Side-chain swaps in a nanobody designed against a bacterial pyridoxamine 5'-phosphate oxidase

Target sequence: MSQLSMTSEQREKFLADVHVGVIAVDRDGRAPLAVPIWYGYEPGGQPYVWTGRGSLKERLIRAAGRFSLVAQDEKPPYRYVSVEGPAEFDEAPTADVVRGLAARYLPAEEVDGFVEQAYDDNAIVIRMRPEHWLSVDYGKGA

Starting nanobody sequence: DVQLQASGGGSVQAGGSLRLSCVASQNISGSPFAGWYRQVPGSQRERVALIIKIVTEYAGSVEGRFTISRDNAKNSIYLQMNNLKPEDSAVYYCRAHFGRDYWGQGTQVTVSS

The two are predicted to dock like this:
């Protein structure tokens, strides 16, 4: 194990902190789709994302059956966590799940307006069961 | 109050392109999200595209063909519409949030076969 790797507790805490994530999803005949995304996560649990039914993200994750999520620090010392695993779909998430996700990224006064605009019967939440982790903390090398 | 002015609609043959613009009367850099909606007479207004800072979401029927973007220097939100189809014909409305929601007046898009 690299001296720069995080422990399980460290990588889970890092992922639970707020970052704009990047998902990567395999697709036939092309480079993987890689896009920024909001995600939710609690240590010991499953990371999750929200999107609309029929979106490219949803279609590709469904076809591949799995995806990767990456989060990183944008300031020194640099750190990142990558986690991947099989996808699980919640076809009828409640507005509270979307509200909880929005609250991570928006000021409190903007959350209700966002949920009103973004949440409808078309919402899908995609969860991932973590199978493989990669993590680096360059601050450990000091 | 914020005023949103939508423009760029028009008539085009199937397969063509249009670029919709939505100009705000004040600085939009503080708005966390904006979107484009469309409405066909007799139907409810549907969300076409949403931009939330760097994250975008699209209706499945337009993804890959339409692109939402914003230009803070011009106080503008755009919808680039490519490979247009007759079913894309509608009045298109922009929506932006500045403490509360504001709507543009709409711009008509008509796609002929």
């Amino acid at each position: 194990m690299s001296q720069l790797s995080m422990t399980s507790e460290q990588r889970e805490k890092f992922l639970a902190d707020v970052h704009v994530g990047v998902i990567a999803v395999d697709r036939d005949g092309r480079a993987p789709l890689a896009v920024p995304i909001w995600y939710g996560y609690e240590p010991g649990g499953q990371p999750y994302v929200w999107t609309g039914r029929g979106s490219l993200k949803e279609r590709l994750i469904r076809a591949a059956g799995r995806f990767s999520l990456v989060a990183q620090d944008e300031k020194p010392p640099y750190r990142y966590v990558s986690v991947e695993g099989p996808a699980e779909f919640d076809e009828a998430p409640t507005a509270d799940v979307v509200r909880g996700l929005a609250a991570r990224y928006l000021p409190a006064e903007e959350v209700d307006g966002f949920v009103e605009q973004a949440y409808d019967d078309n919402a899908i939440v995609i969860r991932m069961r973590p199978e493989h982790w990669l993590s680096v903390d360059y601050g450990k090398g000091a | 109050d914020v005023q949103l002015q939508a423009s760029g609609g028009g008539s085009v043959q199937a397969g063509g392109s249009l670029r919709l613009s939505c100009v705000a009367s004040q600085n939009i850099s503080g708005s966390p999200f904006a979107g484009w909606y469309r409405q066909v007479p007799g139907s409810q207004r549907e969300r076409v595209a949403l931009i939330i800072k760097i994250v975008t979401e699209y209706a499945g029927s337009v993804e890959g063909r339409f692109t939402i973007s914003r230009d803070n220097a011009k106080n503008s939100i755009y919808l680039q519409m490519n490979n247009l189809k007759p079913e894309d014909s509608a009045v298109y409305y922009c929506r932006a949030h500045f403490g509360r929601d504001y709507w543009g007046q709409g711009t008509q898009v008509t796609v002929s076969s």

The target site comprised strand residues P36 to W38 and W50 to G52, helical residues including K57, Y105 and much of E109 to A118, and loop residues such as L106 and D120. Numbering is sequential along each chain and follows no antibody scheme. All structures and binding effects described here were computed, and none was measured. Each candidate was made from, and compared with, the best design so far, called the working design.

1. The first candidate carried F33L in CDR1. The starting nanobody had no reliable placement on the target, so F33 had no assignable partners. Predicted binding was weaker, and the starting sequence was retained. The candidate could not be placed either, leaving no contacts to explain the difference.

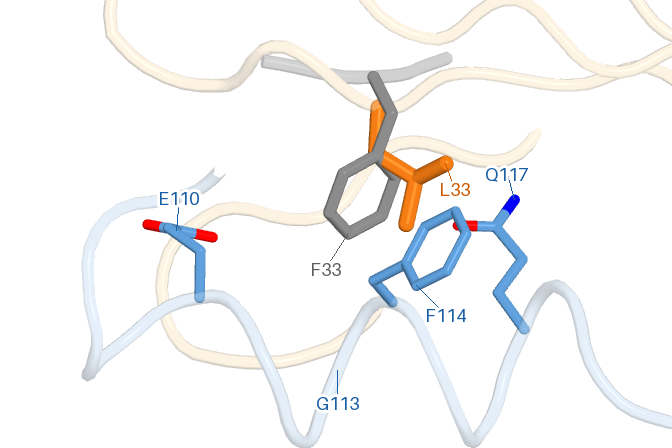
The F33L swap near target E110, G113, F114 and Q117, with the old side chain in gray, the new one in orange and target residues in blue. Here and below, any dashes link polar atoms that lie close in one sampled model; some don't hold up in repeat predictions, and the text doesn't count them.

2. I52V and V55I were introduced together in CDR2, where neither original residue had defined contacts. Predicted affinity rose sharply, and this candidate became the working design. V52 now lay against target W38 and F114, and I55 against target P36, I37 and W38. Shortening one branched side chain and lengthening the other probably improved the fit to this hydrophobic patch, although the comparison could not divide the credit.

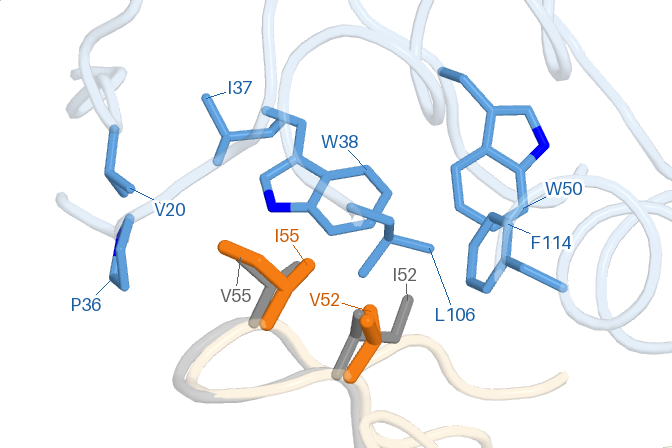
The I52V and V55I swaps with target P36, I37, W38 and F114.

3. D101L replaced a CDR3 aspartate that sat close to the like-charged target E116. The swap was predicted to stabilize the complex and was carried forward. L101 rested on target G113, E116 and Q117. Elsewhere, binder F33 gained contact with target E110 and binder Y37 with target Q117, while binder R47 formed a salt bridge to target D120. The likely benefit was relief of charge repulsion together with nonpolar contact along the helix.

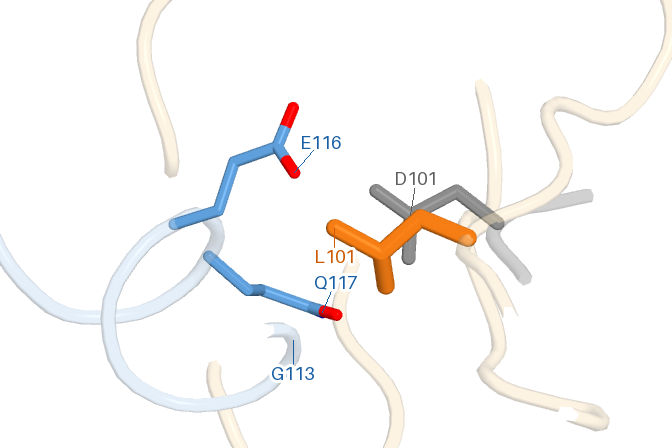
The D101L swap with target G113, E116 and Q117.

4. This candidate combined I54P in CDR2 with L101M in CDR3. I54 had touched target P36, and L101 had lain along target G113, E116 and Q117. Predicted binding was much weaker, so both swaps were dropped. P54 reached target V20 as well as P36, but M101 kept only Q117. The binder also lost the F33 contact with target E110, the R47 salt bridge and a hydrogen bond from K53 to the backbone of target Y105. Proline may have distorted CDR2, or flexible methionine may have fitted the helix poorly; neither swap was tested alone.

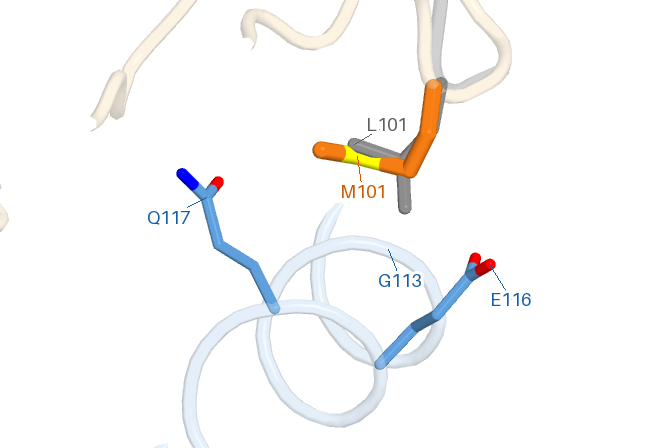
The L101M swap with target G113, E116 and Q117.

5. I55V restored the original valine at a position where isoleucine contacted target P36, I37 and W38. Predicted affinity fell, and I55 stayed. Valine still met I37 and W38 but no longer reached P36, and the binder's R47 salt bridge disappeared. The extra carbon of isoleucine appeared to help fill this patch, suggesting that V55I had contributed to the gain in candidate 2.

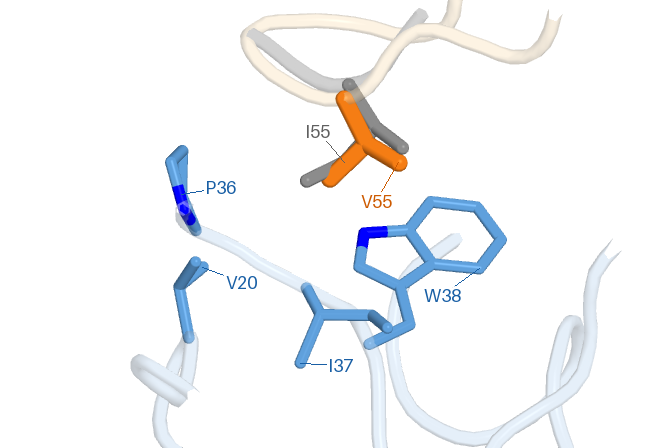
The I55V swap with target P36, I37 and W38.

6. H97Y altered a CDR3 histidine that both leaned on and hydrogen-bonded to target E110. Predicted binding was stronger, and the working design took on the tyrosine. Y97 hydrogen-bonded to the backbone of target E109 and lay across E110 and G113. Binder P32 lost contact with target L106, and binder F33 with target E110 and Q117. The larger ring probably compensated by covering the helix where glycine leaves room, with its hydroxyl reaching the main chain.

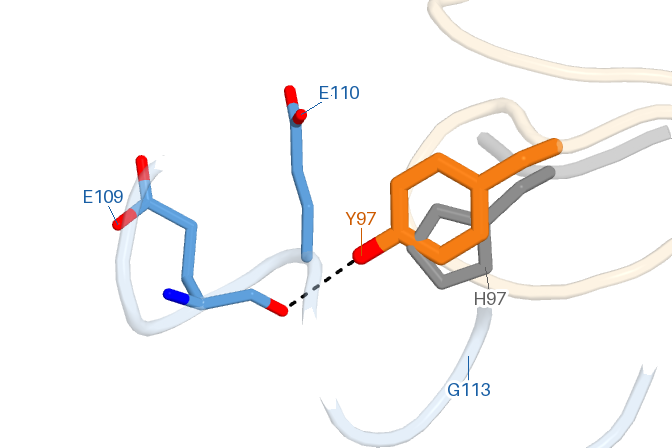
The H97Y swap with target E109, E110 and G113.

7. Y97N exchanged that tyrosine, which engaged target E109, E110 and G113, for a small amide. The swap was predicted to destabilize the complex severely and was discarded. N97 made only a hydrogen bond to target E110. Binder P32 regained target L106, but the R47 salt bridge was lost. Since histidine and asparagine both bonded to E110, the advantage of tyrosine more likely came from ring coverage and its reach to the backbone.

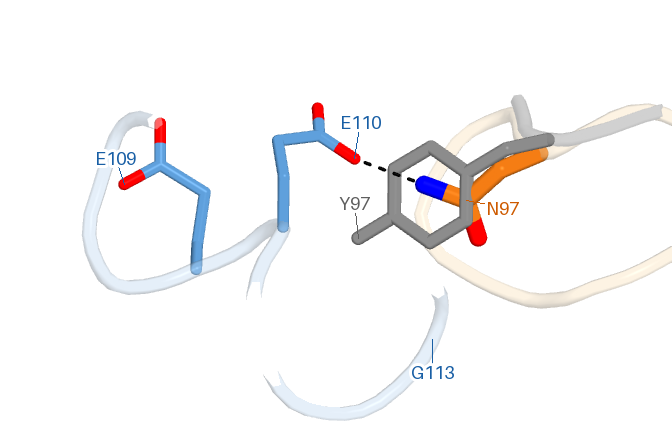
The Y97N swap with target E109, E110 and G113.

8. A34S in CDR1 was paired with K53R in CDR2. A34 had only grazed target Q117, while K53 hydrogen-bonded to the backbone of target Y105. Predicted affinity was essentially unchanged, and neither swap was adopted. Serine remained at the fringe of Q117, and arginine kept the bond to Y105. Both replacements seemed able to do what their predecessors had done.

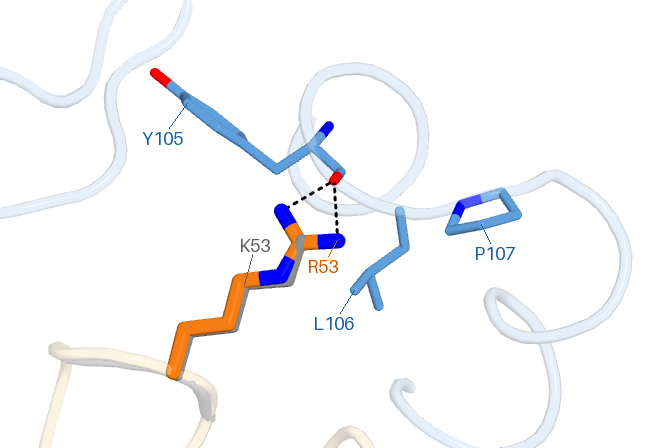
The K53R swap with target Y105, L106 and P107.

9. I54V shortened the CDR2 side chain that rested on target P36. Predicted binding stayed about the same, and the working design kept I54. Valine preserved the P36 contact, so the extra carbon seemed dispensable here, unlike at neighbouring binder position 55.

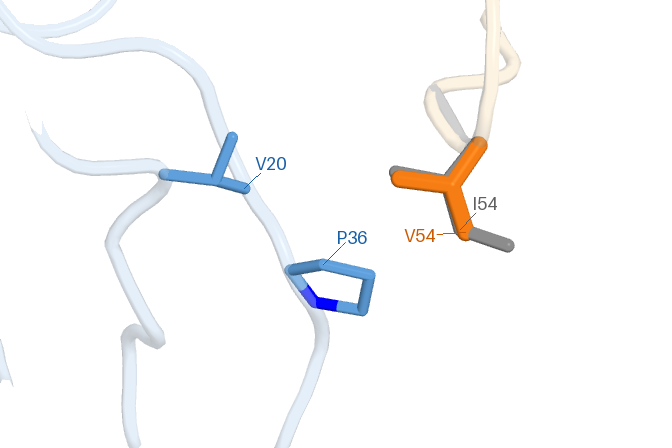
The I54V swap with target V20 and P36.

10. P32R placed a long cationic side chain in CDR1, where proline had touched target E110. The swap was predicted neither to stabilize nor to destabilize the complex appreciably, and it was not kept. R32 contacted target L106, P107 and E110 and formed a salt bridge with E110. The added contacts did not account for the flat result, though the cost of desolvating and ordering an arginine may have offset them.

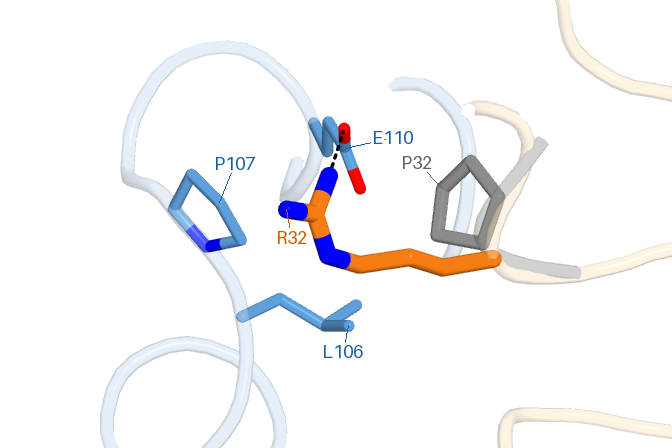
The P32R swap with target L106, P107 and E110.

11. A34I enlarged the CDR1 alanine that made glancing contact with target Q117. Predicted affinity fell, and alanine was retained. Isoleucine hardly engaged Q117 either. Binder F33 gained target E110 but lost L106, and binder L50 lost target W50 and F114. Given that serine had been tolerated in candidate 8, the added bulk probably displaced neighbouring binder side chains from their hydrophobic partners.

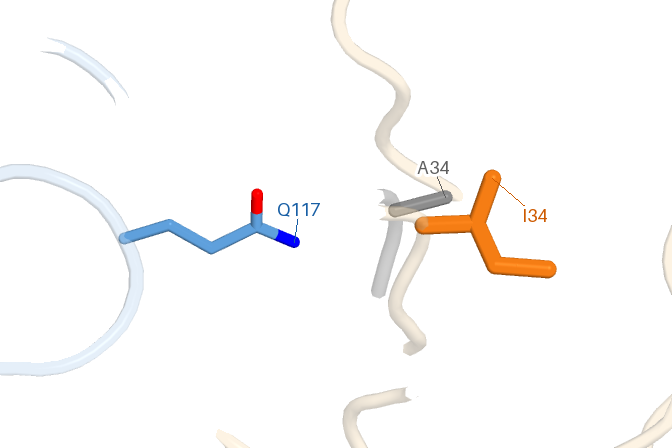
The A34I swap with target Q117.

12. L50P replaced a CDR2 leucine nestled among target W50, F114, Q117 and A118. Predicted binding was far weaker, and the swap was rejected. The candidate could no longer be placed reliably on the target. Proline presumably gave up the leucine's hydrophobic reach and, lacking a backbone amide hydrogen, may also have disturbed the nanobody's local structure.

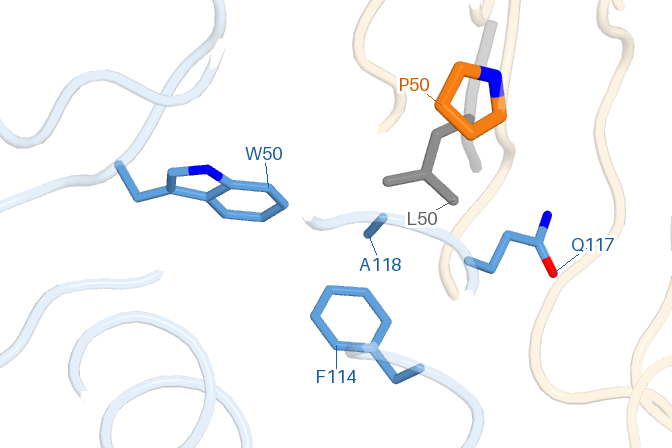
The L50P swap with target W50, F114, Q117 and A118.

13. R95E reversed a charge in CDR3. The arginine had lain against target E116, formed a salt bridge with it and made a hydrogen bond involving backbone with target Q117. Predicted affinity fell steeply, leaving the working design as it was. No dependable binding geometry emerged for the candidate. Glutamate would replace attraction to E116 with repulsion, consistent with the gain seen when a nearby aspartate was removed in candidate 3.

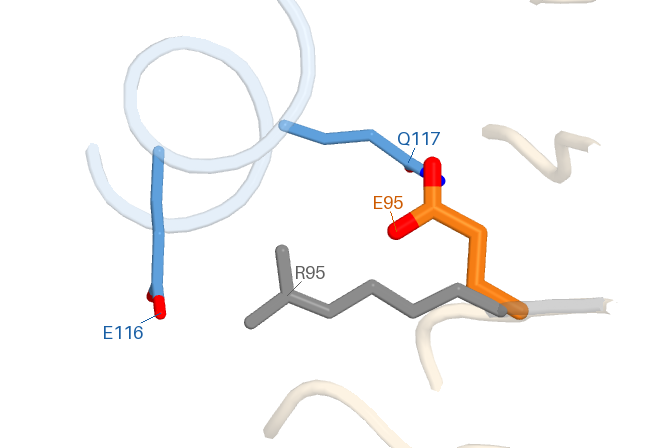
The R95E swap, laid onto the working design's pose, with target E116 and Q117.

14. K53L and I55Y were made together in CDR2. K53 had bonded to the backbone of target Y105, and I55 had covered target P36, I37 and W38. The pair was predicted to destabilize the complex greatly and was not carried forward. L53 found no lasting partner. Y55 touched target I37 and W50 and bonded to the W50 backbone, but left P36 and W38; binder I54 also lost P36. The missing hydrogen-bond donor, an oversized ring or both could have been responsible.

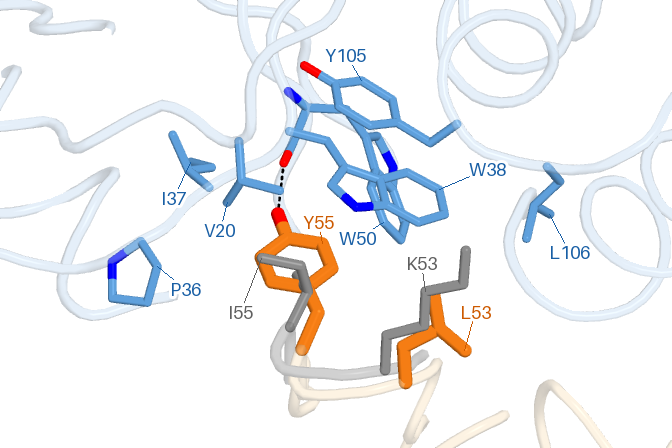
The K53L and I55Y swaps with target P36, I37, W38, W50 and Y105.

15. V52Y was combined with I54V in CDR2. V52 had contacted target W38 and F114, and I54 target P36. Predicted binding showed no clear change, so the working design stood. Y52 kept both aromatic partners and added target W50, V54 stayed on P36, and binder L50 lost target F114. Because I54V alone had been neutral, tyrosine appeared to be tolerated at position 52, perhaps gaining about as much contact as it cost L50.

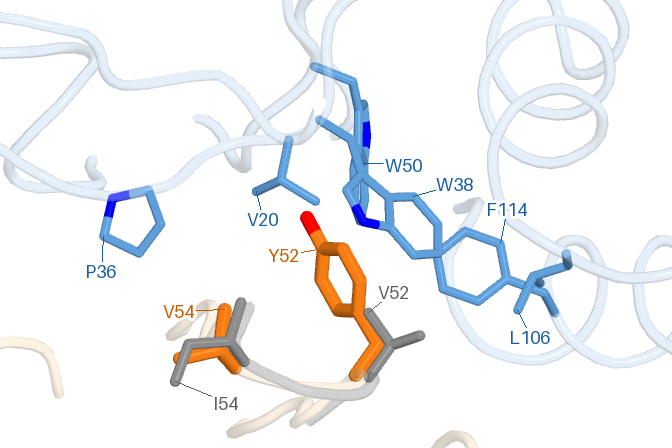
The V52Y and I54V swaps with target P36, W38, W50 and F114.

The best design overall was candidate 6, carrying I52V, V55I, H97Y and D101L. Its predicted binding was far stronger than that of the starting nanobody, and its interface was modelled with confidence.

Final nanobody sequence: DVQLQASGGGSVQAGGSLRLSCVASQNISGSPFAGWYRQVPGSQRERVALIVKIITEYAGSVEGRFTISRDNAKNSIYLQMNNLKPEDSAVYYCRAYFGRLYWGQGTQVTVSS

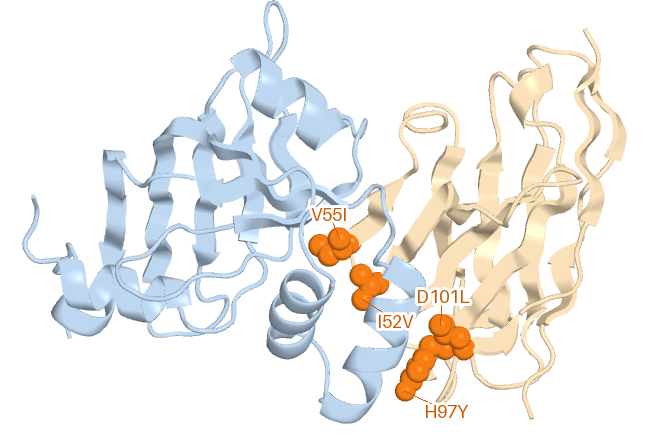
The whole final complex, with the target in pale blue, the nanobody in pale orange and side chains that differ from the start as orange spheres.

The predictions favored a hydrophobic CDR2 against target P36 to W38, W50 and F114. This meant leucine at binder position 50 and isoleucine at 55, with more latitude at 52 (valine or tyrosine) and 54 (isoleucine or valine). A long donor at 53, lysine or arginine, reached the backbone of target Y105. Along the target helix from E109 to A118, they favored arginine at binder position 95 opposite E116, tyrosine at 97 over E110 and G113, and leucine at 101, with F33 lying against target L106, G113 and F114.

Polar contacts that were never varied completed the modelled interface. Binder Y37 bonded to the backbone of target Q117, and binder E63 to that of target L56. Salt bridges joined binder R47 to target D120 and binder E57 to target K57.

The predictions disfavored acidic side chains near target E116, a bulky branched residue at binder position 34, proline at 50, and trimming the side chain at 55 or 97. Proline at 54, methionine at 101, leucine at 53 and tyrosine at 55 remained suspect, having appeared only in pairs with much weaker predicted binding.